Side-chain edits in a nanobody against a DUF1579 domain-containing protein

The surface covered by the nanobody was formed from strands and loops of a DUF1579 domain-containing protein from the Bacteroidota/Chlorobiota group. It included a cluster of aromatic and aliphatic side chains, and a loop in which charged residues lay close to a proline and an isoleucine. All structures and binding outcomes described here are predictions, with no experimental measurements behind them.

Target sequence: MKKLVFISLLALSSVSVFSQEHFKELNFLIGKWQGVESGVAGDGIGFRTYEYDLNDHYIFLKNQSSFPISEQKPIGEVHRNVGIFSYNSNTSAIVLREFHVEGFTNVYELDRKLSSSEKLVFITREIENNPGNWKARSTINKISGDEFIETFEIAFDGENYKPFLKNHWHRVR

Starting nanobody sequence: QVQLVESGGGLVQAEGSLRLSCLVSGDVDGLVNVGWYRQAPGKQREFVARIGLFGKTYYADSVRGRFTISKDNSKKTLYLQMGSLQPEDTAVYYCRLDDYESYWGQGTQVTVSS

In silico complex, binder last:
């Protein structure tokens, strides 16, 4: 009885540690977050979760941003998106696919040259249903285990990124 | 330095149609949040429609199903296709751009006769 429980616990721990090693830079994101959103997209409040799923092979992101009635948004707005982080062992790439309520999909790759333990830079290698020939860059600046700043930028000309929105995220306890 | 110029207004019979255009010029990156507002004589300016950067549309209840907002990012132009026009649609129509700052056009008159 204790051997089987011990073996099962060791196997589960080994799988979790191995999967988390591929995503070690992202592990601080796991959990629930509330954010304050600002920028040209307007002022809003965000709710986000990051969770391991499918035997810890993936990290799933769920996000909802709520923008109250304002002069810029006379009937308010709710934006919803979901995403999946994956690791491609053939290329050693961390890929994020984000699906938006508007019907576009950002396919990001973590840029390891621009990234560090405290700064994660994701740059689109493709935008499905792209409204133009735009590129996007998402940057996460870790402040602590319970706080990060996220910026989303668009290169409308495909070269020069300009800020579109900023989120200040705090962990929900 | 950002300028918005409306066109396409005029006199139209009830049940008729008009297409308004708004040309955006100046140092503007895309049409991030653009919309149409209107002001009838003796009334406050009211929201008509808006379209976001990624194409999602929003309408006032009074125009839903009759008006269609659209844009062309390459031409920096916002459009309002107005159908099934009624006398109560008579107003000055303004386009608006909300970037880091808010910009208004000068307006175009729409008059719907019975």
């Amino acid at each position: 009885m204790k051997k089987l429980v011990f073996i099962s616990l060791l196997a589960l721990s080994s799988v979790s540690v191995f999967s988390q090693e591929h995503f070690k830079e992202l592990n601080f994101l796991i959990g629930k977050w509330q954010g304050v959103e600002s920028g040209v997209a307007g002022d809003g409040i965000g709710f986000r979760t990051y969770e391991y799923d499918l035997n810890d092979h993936y990290i799933f992101l769920k996000n909802q941003s709520s923008f109250p009635i304002s002069e810029q948004k006379p009937i308010g707005e709710v934006h919803r998106n979901v995403g999946i982080f994956s690791y491609n062992s053939n290329t050693s790439a961390i890929v994020l696919r984000e699906f938006h309520v508007e019907g576009f999909t950002n396919v990001y790759e973590l840029d390891r040259k621009l990234s560090s333990s405290e700064k994660l830079v994701f740059i689109t290698r493709e935008i499905e249903n792209n409204p133009g020939n735009w590129k996007a860059r998402s940057t996460i600046n870790k402040i602590s285990g319970d706080e990060f700043i996220e910026t989303f930028e668009i290169a409308f000309d495909g070269e020069n990124y300009k800020p579109f929105l900023k989120n200040h995220w705090h962990r929900v306890r | 330095q950002v300028q918005l110029v409306e066109s396409g207004g005029g006199l139209v019979q009830a049940e008729g149609s008009l297409r308004l255009s708004c040309l955006v010029s100046g140092d503007v990156d895309g049409l991030v949040n653009v919309g149409w507002y209107r002001q009838a004589p003796g009334k406050q300016r009211e929201f008509v429609a808006r379209i976001g950067l990624f194409g999602k549309t929003y309408y006032a209840d009074s125009v839903r199903g009759r008006f269609t907002i659209s844009k062309d990012n390459s031409k920096k132009t916002l459009y309002l296709q107005m159908g099934s026009l009624q006398p109560e649609d008579t107003a000055v129509y303004y386009c608006r751009l909300d970037d880091y700052e808010s910009y208004w056009g000068q307006g175009t008159q729409v008059t719907v006769s019975s």

Residues were numbered sequentially along each chain, without an antibody numbering scheme. The binder's first two complementarity-determining regions, CDR1 and CDR2, covered the nonpolar cluster around target Trp134, Phe156 and Phe164, while all three CDRs and part of the framework met the stretch from target Glu71 to Glu77. At each step a script made one edit to the baseline, the best design up to that point.

The first step put asparagine in place of Gly30 in CDR1, and predicted binding was weaker. The glycine had only grazed target Phe156. The variant could not be placed reliably on the target, but a polar amide may have been ill suited to the edge of an aromatic surface. Glycine was retained.

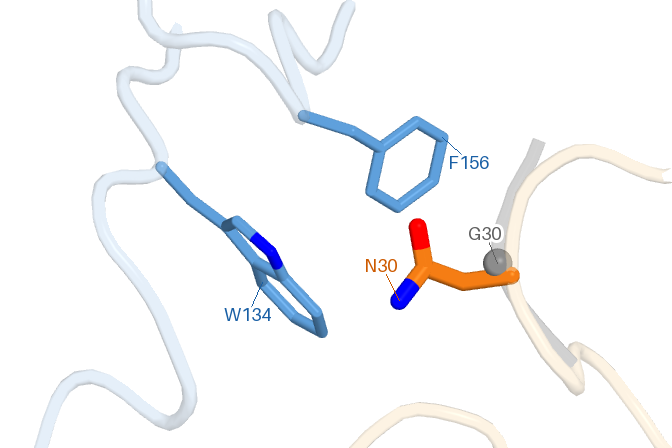
Asparagine in place of binder Gly30, with the old side chain in gray, the new one in orange, and target Trp134 and Phe156 in blue. Dashes in these pictures mark polar contacts in a single prediction; the text follows the consensus of the predictions, so the two can differ.

Glycine in place of Tyr100 in CDR3 left predicted binding about the same. The tyrosine had rested against target Val40 and hydrogen bonded to the backbone of target Pro163, whereas glycine made no lasting contact. Those interactions apparently contributed little on balance. Without an improvement, the edit was not carried forward.

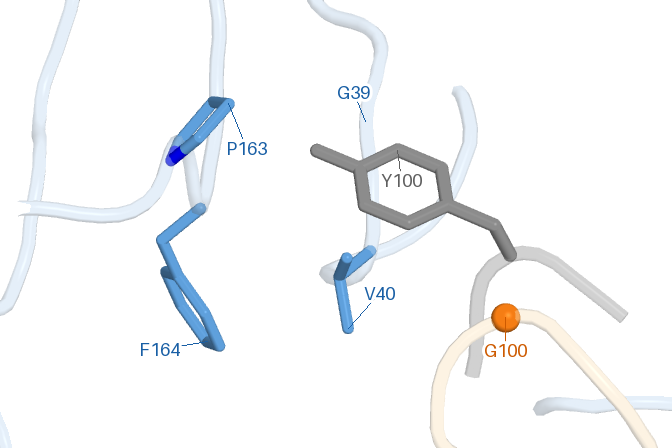
Glycine in place of binder Tyr100, shown with target Gly39, Val40, Pro163 and Phe164.

With serine in place of Asp29 in CDR1, predicted binding was much weaker. The aspartate had lain against target Phe156 and Lys162, forming a salt bridge with the lysine. No dependable model of the new complex emerged, though serine is shorter and uncharged, which made loss of the ion pair a plausible cause. Asp29 stayed.

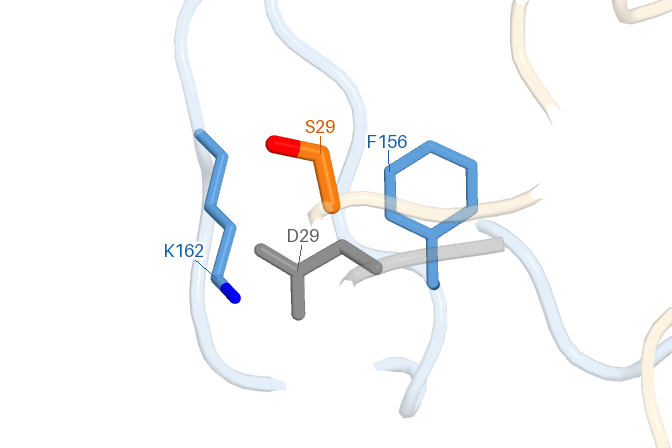
Serine in place of binder Asp29, beside target Phe156 and Lys162.

Tyrosine in place of Leu53 in CDR2 was computed to be strongly unfavorable and was discarded. The leucine had sat among target Trp134, Phe156 and Phe164, an aromatic setting well matched to a branched hydrocarbon. The tyrosine's position was uncertain, but its larger ring and polar hydroxyl may both have been hard to accommodate there.

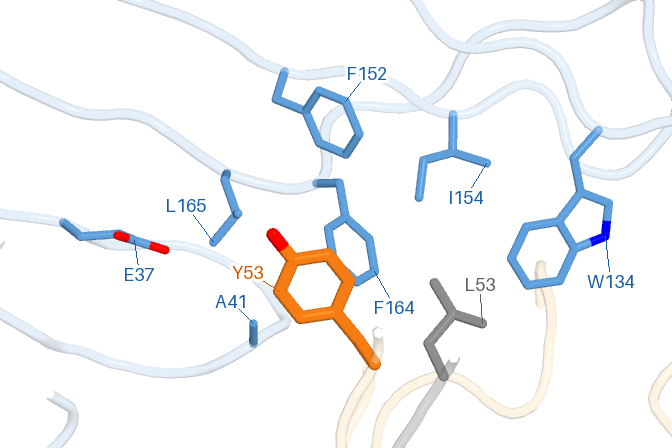
Tyrosine in place of binder Leu53, among target residues including Trp134, Phe152, Ile154 and Phe164.

The next step placed asparagine at Arg96 in CDR3, and predicted binding became far weaker. The arginine had contacted target Glu71 and formed a salt bridge with it. Asparagine has neither the reach nor the charge to do the same, a likely explanation even though the variant gave no trustworthy binding geometry. The baseline kept its arginine.

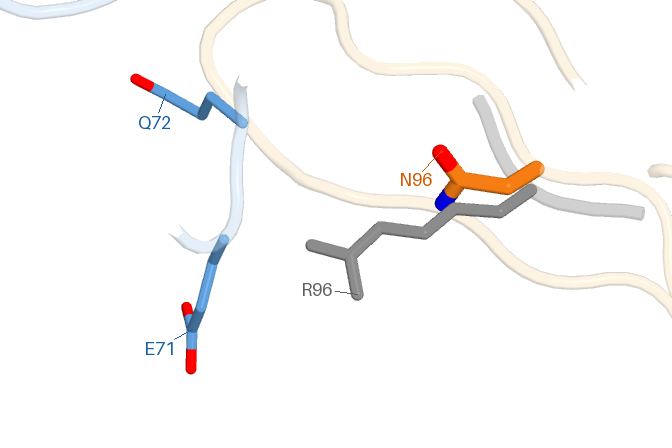
Asparagine in place of binder Arg96, with target Glu71 and Gln72.

Methionine in place of Tyr59 in CDR2 was computed to be roughly neutral. Both side chains merely brushed target Ile75, so the position appeared peripheral to the interface. The baseline was unchanged.

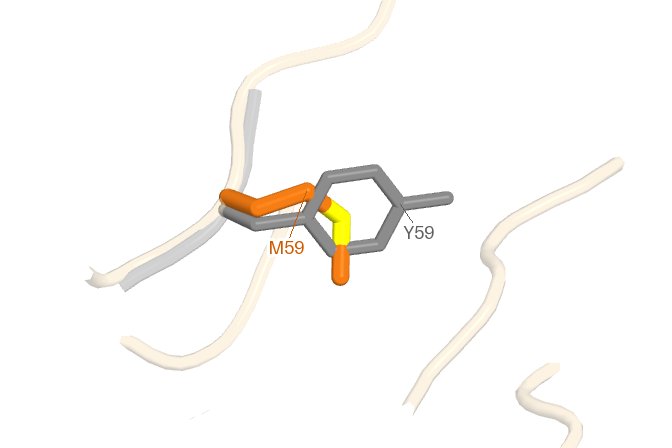
Methionine in place of binder Tyr59, with no target residue near enough to be drawn.

When tyrosine stood in place of Phe54 in CDR2, predicted binding was weaker. The phenylalanine had nestled against target Glu102, Phe104, Pro131, Trp134 and Ile154. Tyrosine adds only a hydroxyl, which may have lacked room or a hydrogen-bonding partner in this mostly nonpolar site, although the modelled complex was too uncertain to tell. Phe54 was kept.

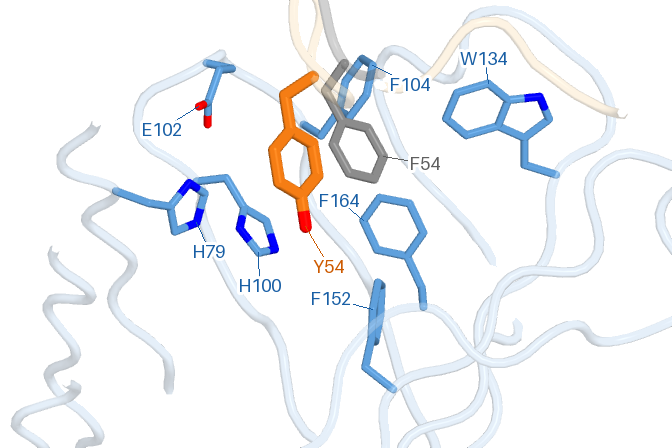
Tyrosine in place of binder Phe54, among target residues including His79, Glu102, Phe104 and Trp134.

Glutamate in place of Asn33 in CDR1 was computed to be highly unfavorable. The asparagine had hydrogen bonded to the backbone of target Gln72, and no reliable contacts could be assigned to its replacement. A longer, negatively charged side chain that cannot donate a hydrogen bond probably fitted this backbone contact poorly. The edit was dropped.

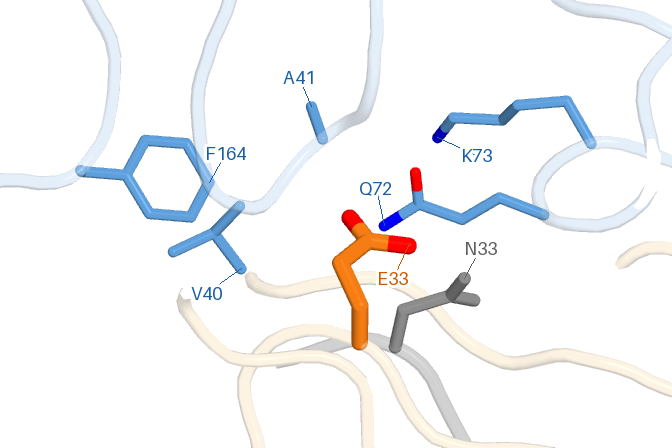
Glutamate in place of binder Asn33, near target Val40, Ala41, Gln72, Lys73 and Phe164.

With phenylalanine in place of Tyr58 in CDR2, predicted binding was stronger. Both rings lay against target Ile75 and Glu77, and the edit removed the tyrosine's hydrogen bond to that glutamate. The contacts alone did not explain the gain; possibly the bond had not repaid the cost of stripping water from the hydroxyl. The Phe58 design became the baseline.

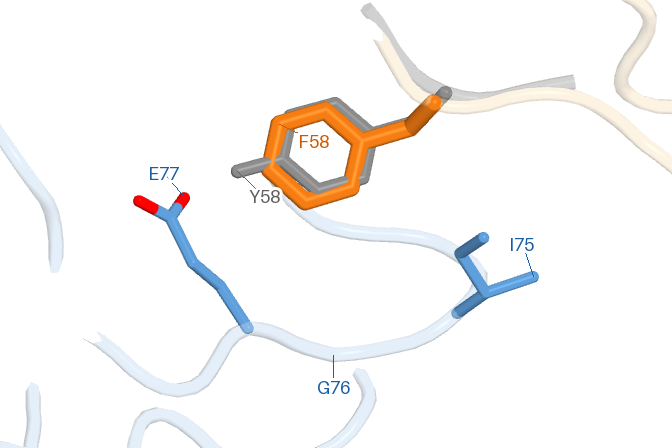
Phenylalanine in place of binder Tyr58, alongside target Ile75, Gly76 and Glu77.

Aspartate in place of Val32 in CDR1 made predicted binding much weaker and was not adopted. The valine had made nonpolar contacts with target Val40 and Phe164. The variant had no well-defined bound arrangement, but burying a carboxylate against these hydrocarbon side chains would be expected to be costly.

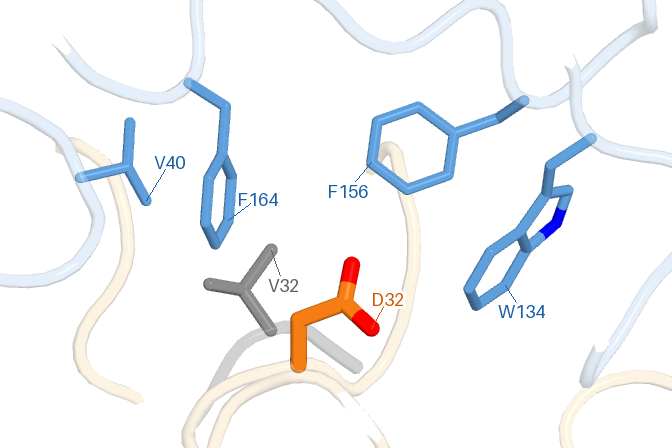
Aspartate in place of binder Val32, laid onto the earlier design's pose, with target Val40, Trp134, Phe156 and Phe164.

Glycine in place of Tyr100 was then tried on the Phe58 baseline, and predicted binding again hardly moved. As before, the contact with target Val40 and the hydrogen bond to the backbone of target Pro163 disappeared with nothing to replace them, reinforcing the inference that they were dispensable. Tyr100 remained.

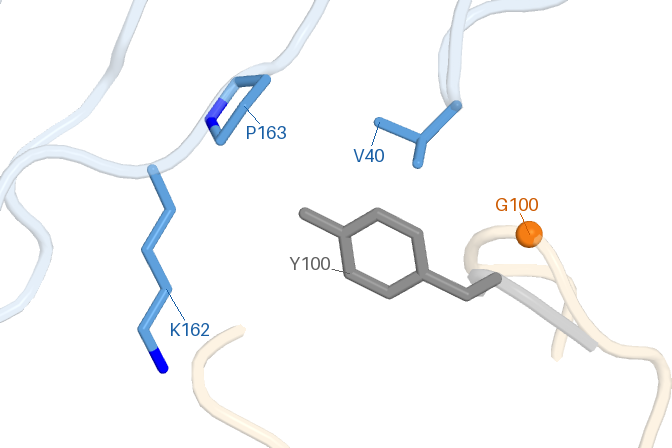
Glycine in place of binder Tyr100, shown with target Val40, Lys162 and Pro163.

Isoleucine in place of Val32 was computed to be favorable. It preserved the contacts with target Val40 and Phe164 and also reached target Phe156, while binder Tyr100 gained a contact with target Lys162. Taken with the aspartate result, this suggested a hydrophobic space that valine had not quite filled. Ile32 joined Phe58 in the baseline.

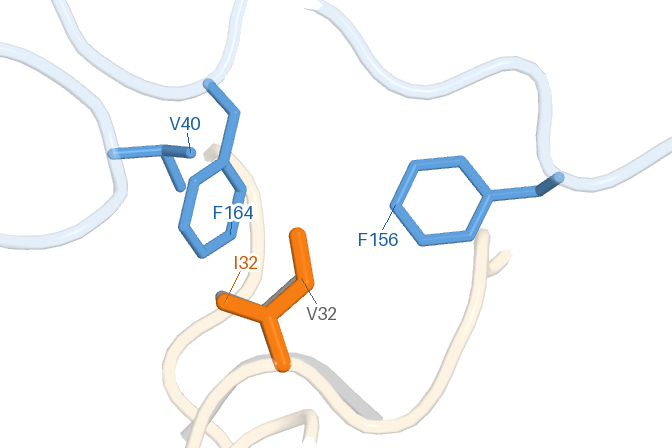
Isoleucine in place of binder Val32, with target Val40, Phe156 and Phe164.

The following step put glutamate in place of Leu53, and predicted binding was far weaker. The glutamate still touched target Phe164 and newly met Ala41, but it lost target Trp134 and Phe156. It formed a salt bridge with target Lys73 while approaching the like charge of target Glu77. Nearby, binder Ile32 lost target Val40, binder Phe54 exchanged target Pro131 for Phe164, and binder Arg50 gained a hydrogen bond to the backbone of target Gln72. The new polar interactions apparently could not offset the repulsion and disturbed nonpolar packing, and Leu53 was retained.

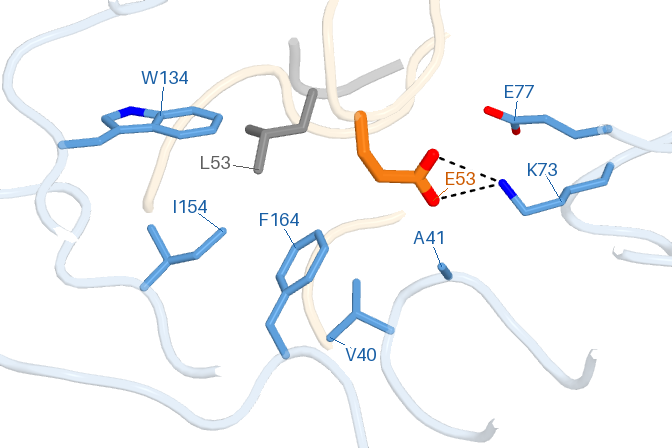
Glutamate in place of binder Leu53, among target residues including Ala41, Lys73, Glu77, Trp134 and Phe164.

Lysine in place of Ser102 in CDR3 made no appreciable difference to predicted binding. The serine had no persistent contact with the target, whereas lysine formed a salt bridge with target Glu71. This may have added little because binder Arg96 already paired with that glutamate. The edit was not kept.

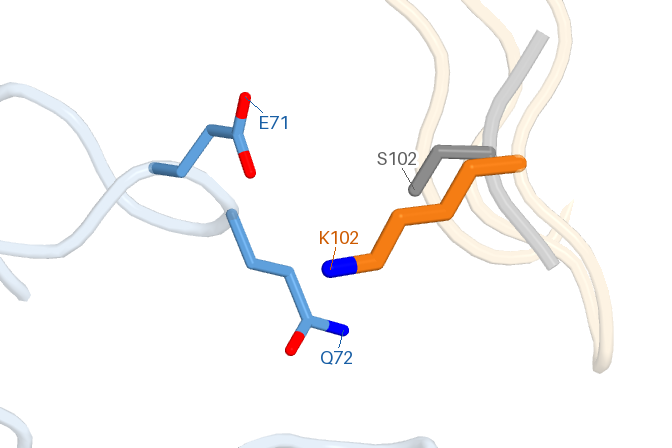
Lysine in place of binder Ser102, with target Glu71 and Gln72.

Glutamine in place of Ser102 was computed to be about neutral. Like serine, it did not consistently engage the target, as might be expected of a tolerant position at the rim of the interface. Serine stayed in the baseline.

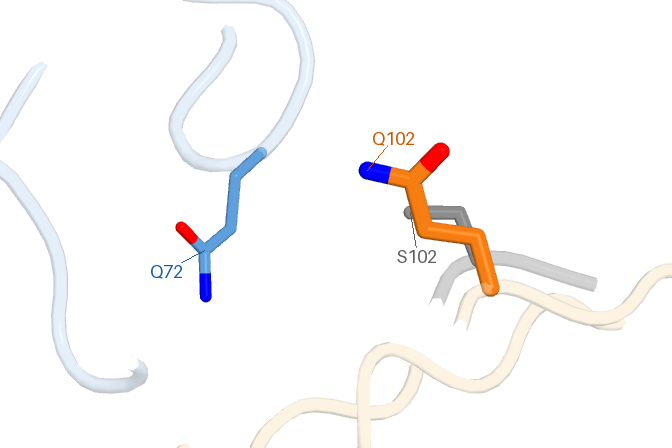
Glutamine in place of binder Ser102, near target Gln72.

When alanine stood in place of Gly30, predicted binding was stronger. Glycine had no stable target contact in this baseline, whereas the added methyl group rested on target Trp134 and Phe156. A small nonpolar group seemed to suit these rings in a way that the larger, polar asparagine had not. Ala30 was carried forward with Ile32 and Phe58.

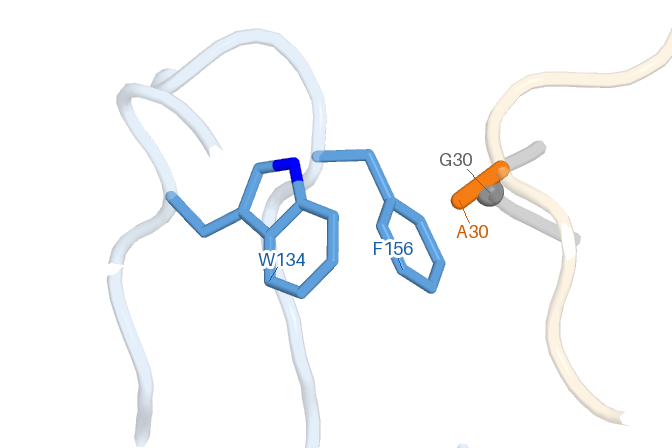
Alanine in place of binder Gly30, beside target Trp134 and Phe156.

Tyrosine in place of Phe58, a return to the starting residue, was computed to be unfavorable. The ring kept its contacts with target Ile75 and Glu77, and the hydrogen bond to the glutamate reappeared. The preference for phenylalanine therefore held in two backgrounds, although the contacts again left its cause open. Phe58 was retained.

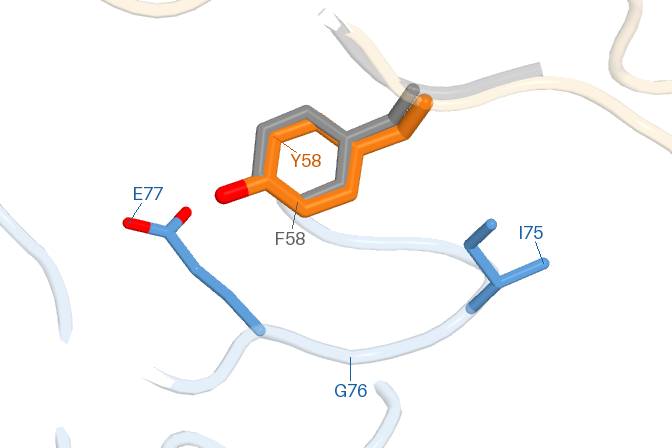
Tyrosine in place of binder Phe58, alongside target Ile75, Gly76 and Glu77.

The best design overall carried alanine in place of Gly30, isoleucine in place of Val32 and phenylalanine in place of Tyr58. Its predicted binding was much stronger than that of the starting nanobody, and its interface was modelled with moderate confidence.

Final nanobody sequence: QVQLVESGGGLVQAEGSLRLSCLVSGDVDALINVGWYRQAPGKQREFVARIGLFGKTFYADSVRGRFTISKDNSKKTLYLQMGSLQPEDTAVYYCRLDDYESYWGQGTQVTVSS

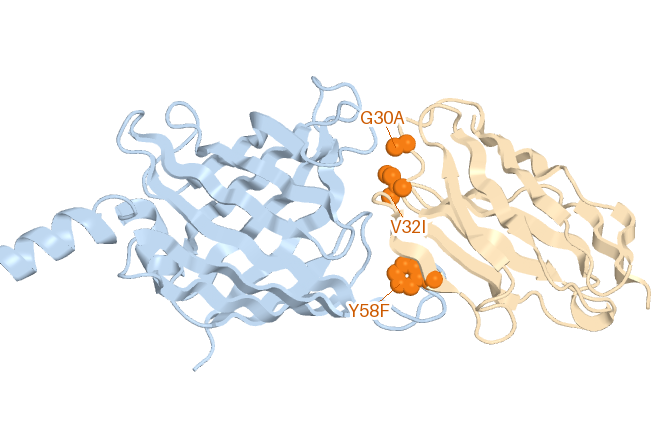
The whole final complex, with the target in pale blue, the binder in pale orange and the side chains that differ from the start as orange spheres.

Taken together, the predictions favored a binder that covered the target's aromatic cluster with closely fitted nonpolar side chains: alanine at position 30, isoleucine at 32, leucine at 53 and phenylalanine at 54. They also favored phenylalanine at binder position 58, against target Ile75 and Glu77. Three polar interactions appeared to support this packing, namely binder Asp29 with target Lys162, binder Arg96 with target Glu71, and the neutral amide of binder Asn33 with the backbone of target Gln72. Binder positions 59, 100 and 102 were indifferent to the edits tried.

The changes to avoid, according to the predictions, were negative charge at binder positions 32, 33 and 53, tyrosine at 53, 54 and 58, asparagine at 30, and short neutral replacements for the charged residues at 29 and 96. An added hydrogen bond or salt bridge was not enough to strengthen predicted binding; the computed gains all came from small edits that made the contact surface more nonpolar while leaving the existing ion pairs intact.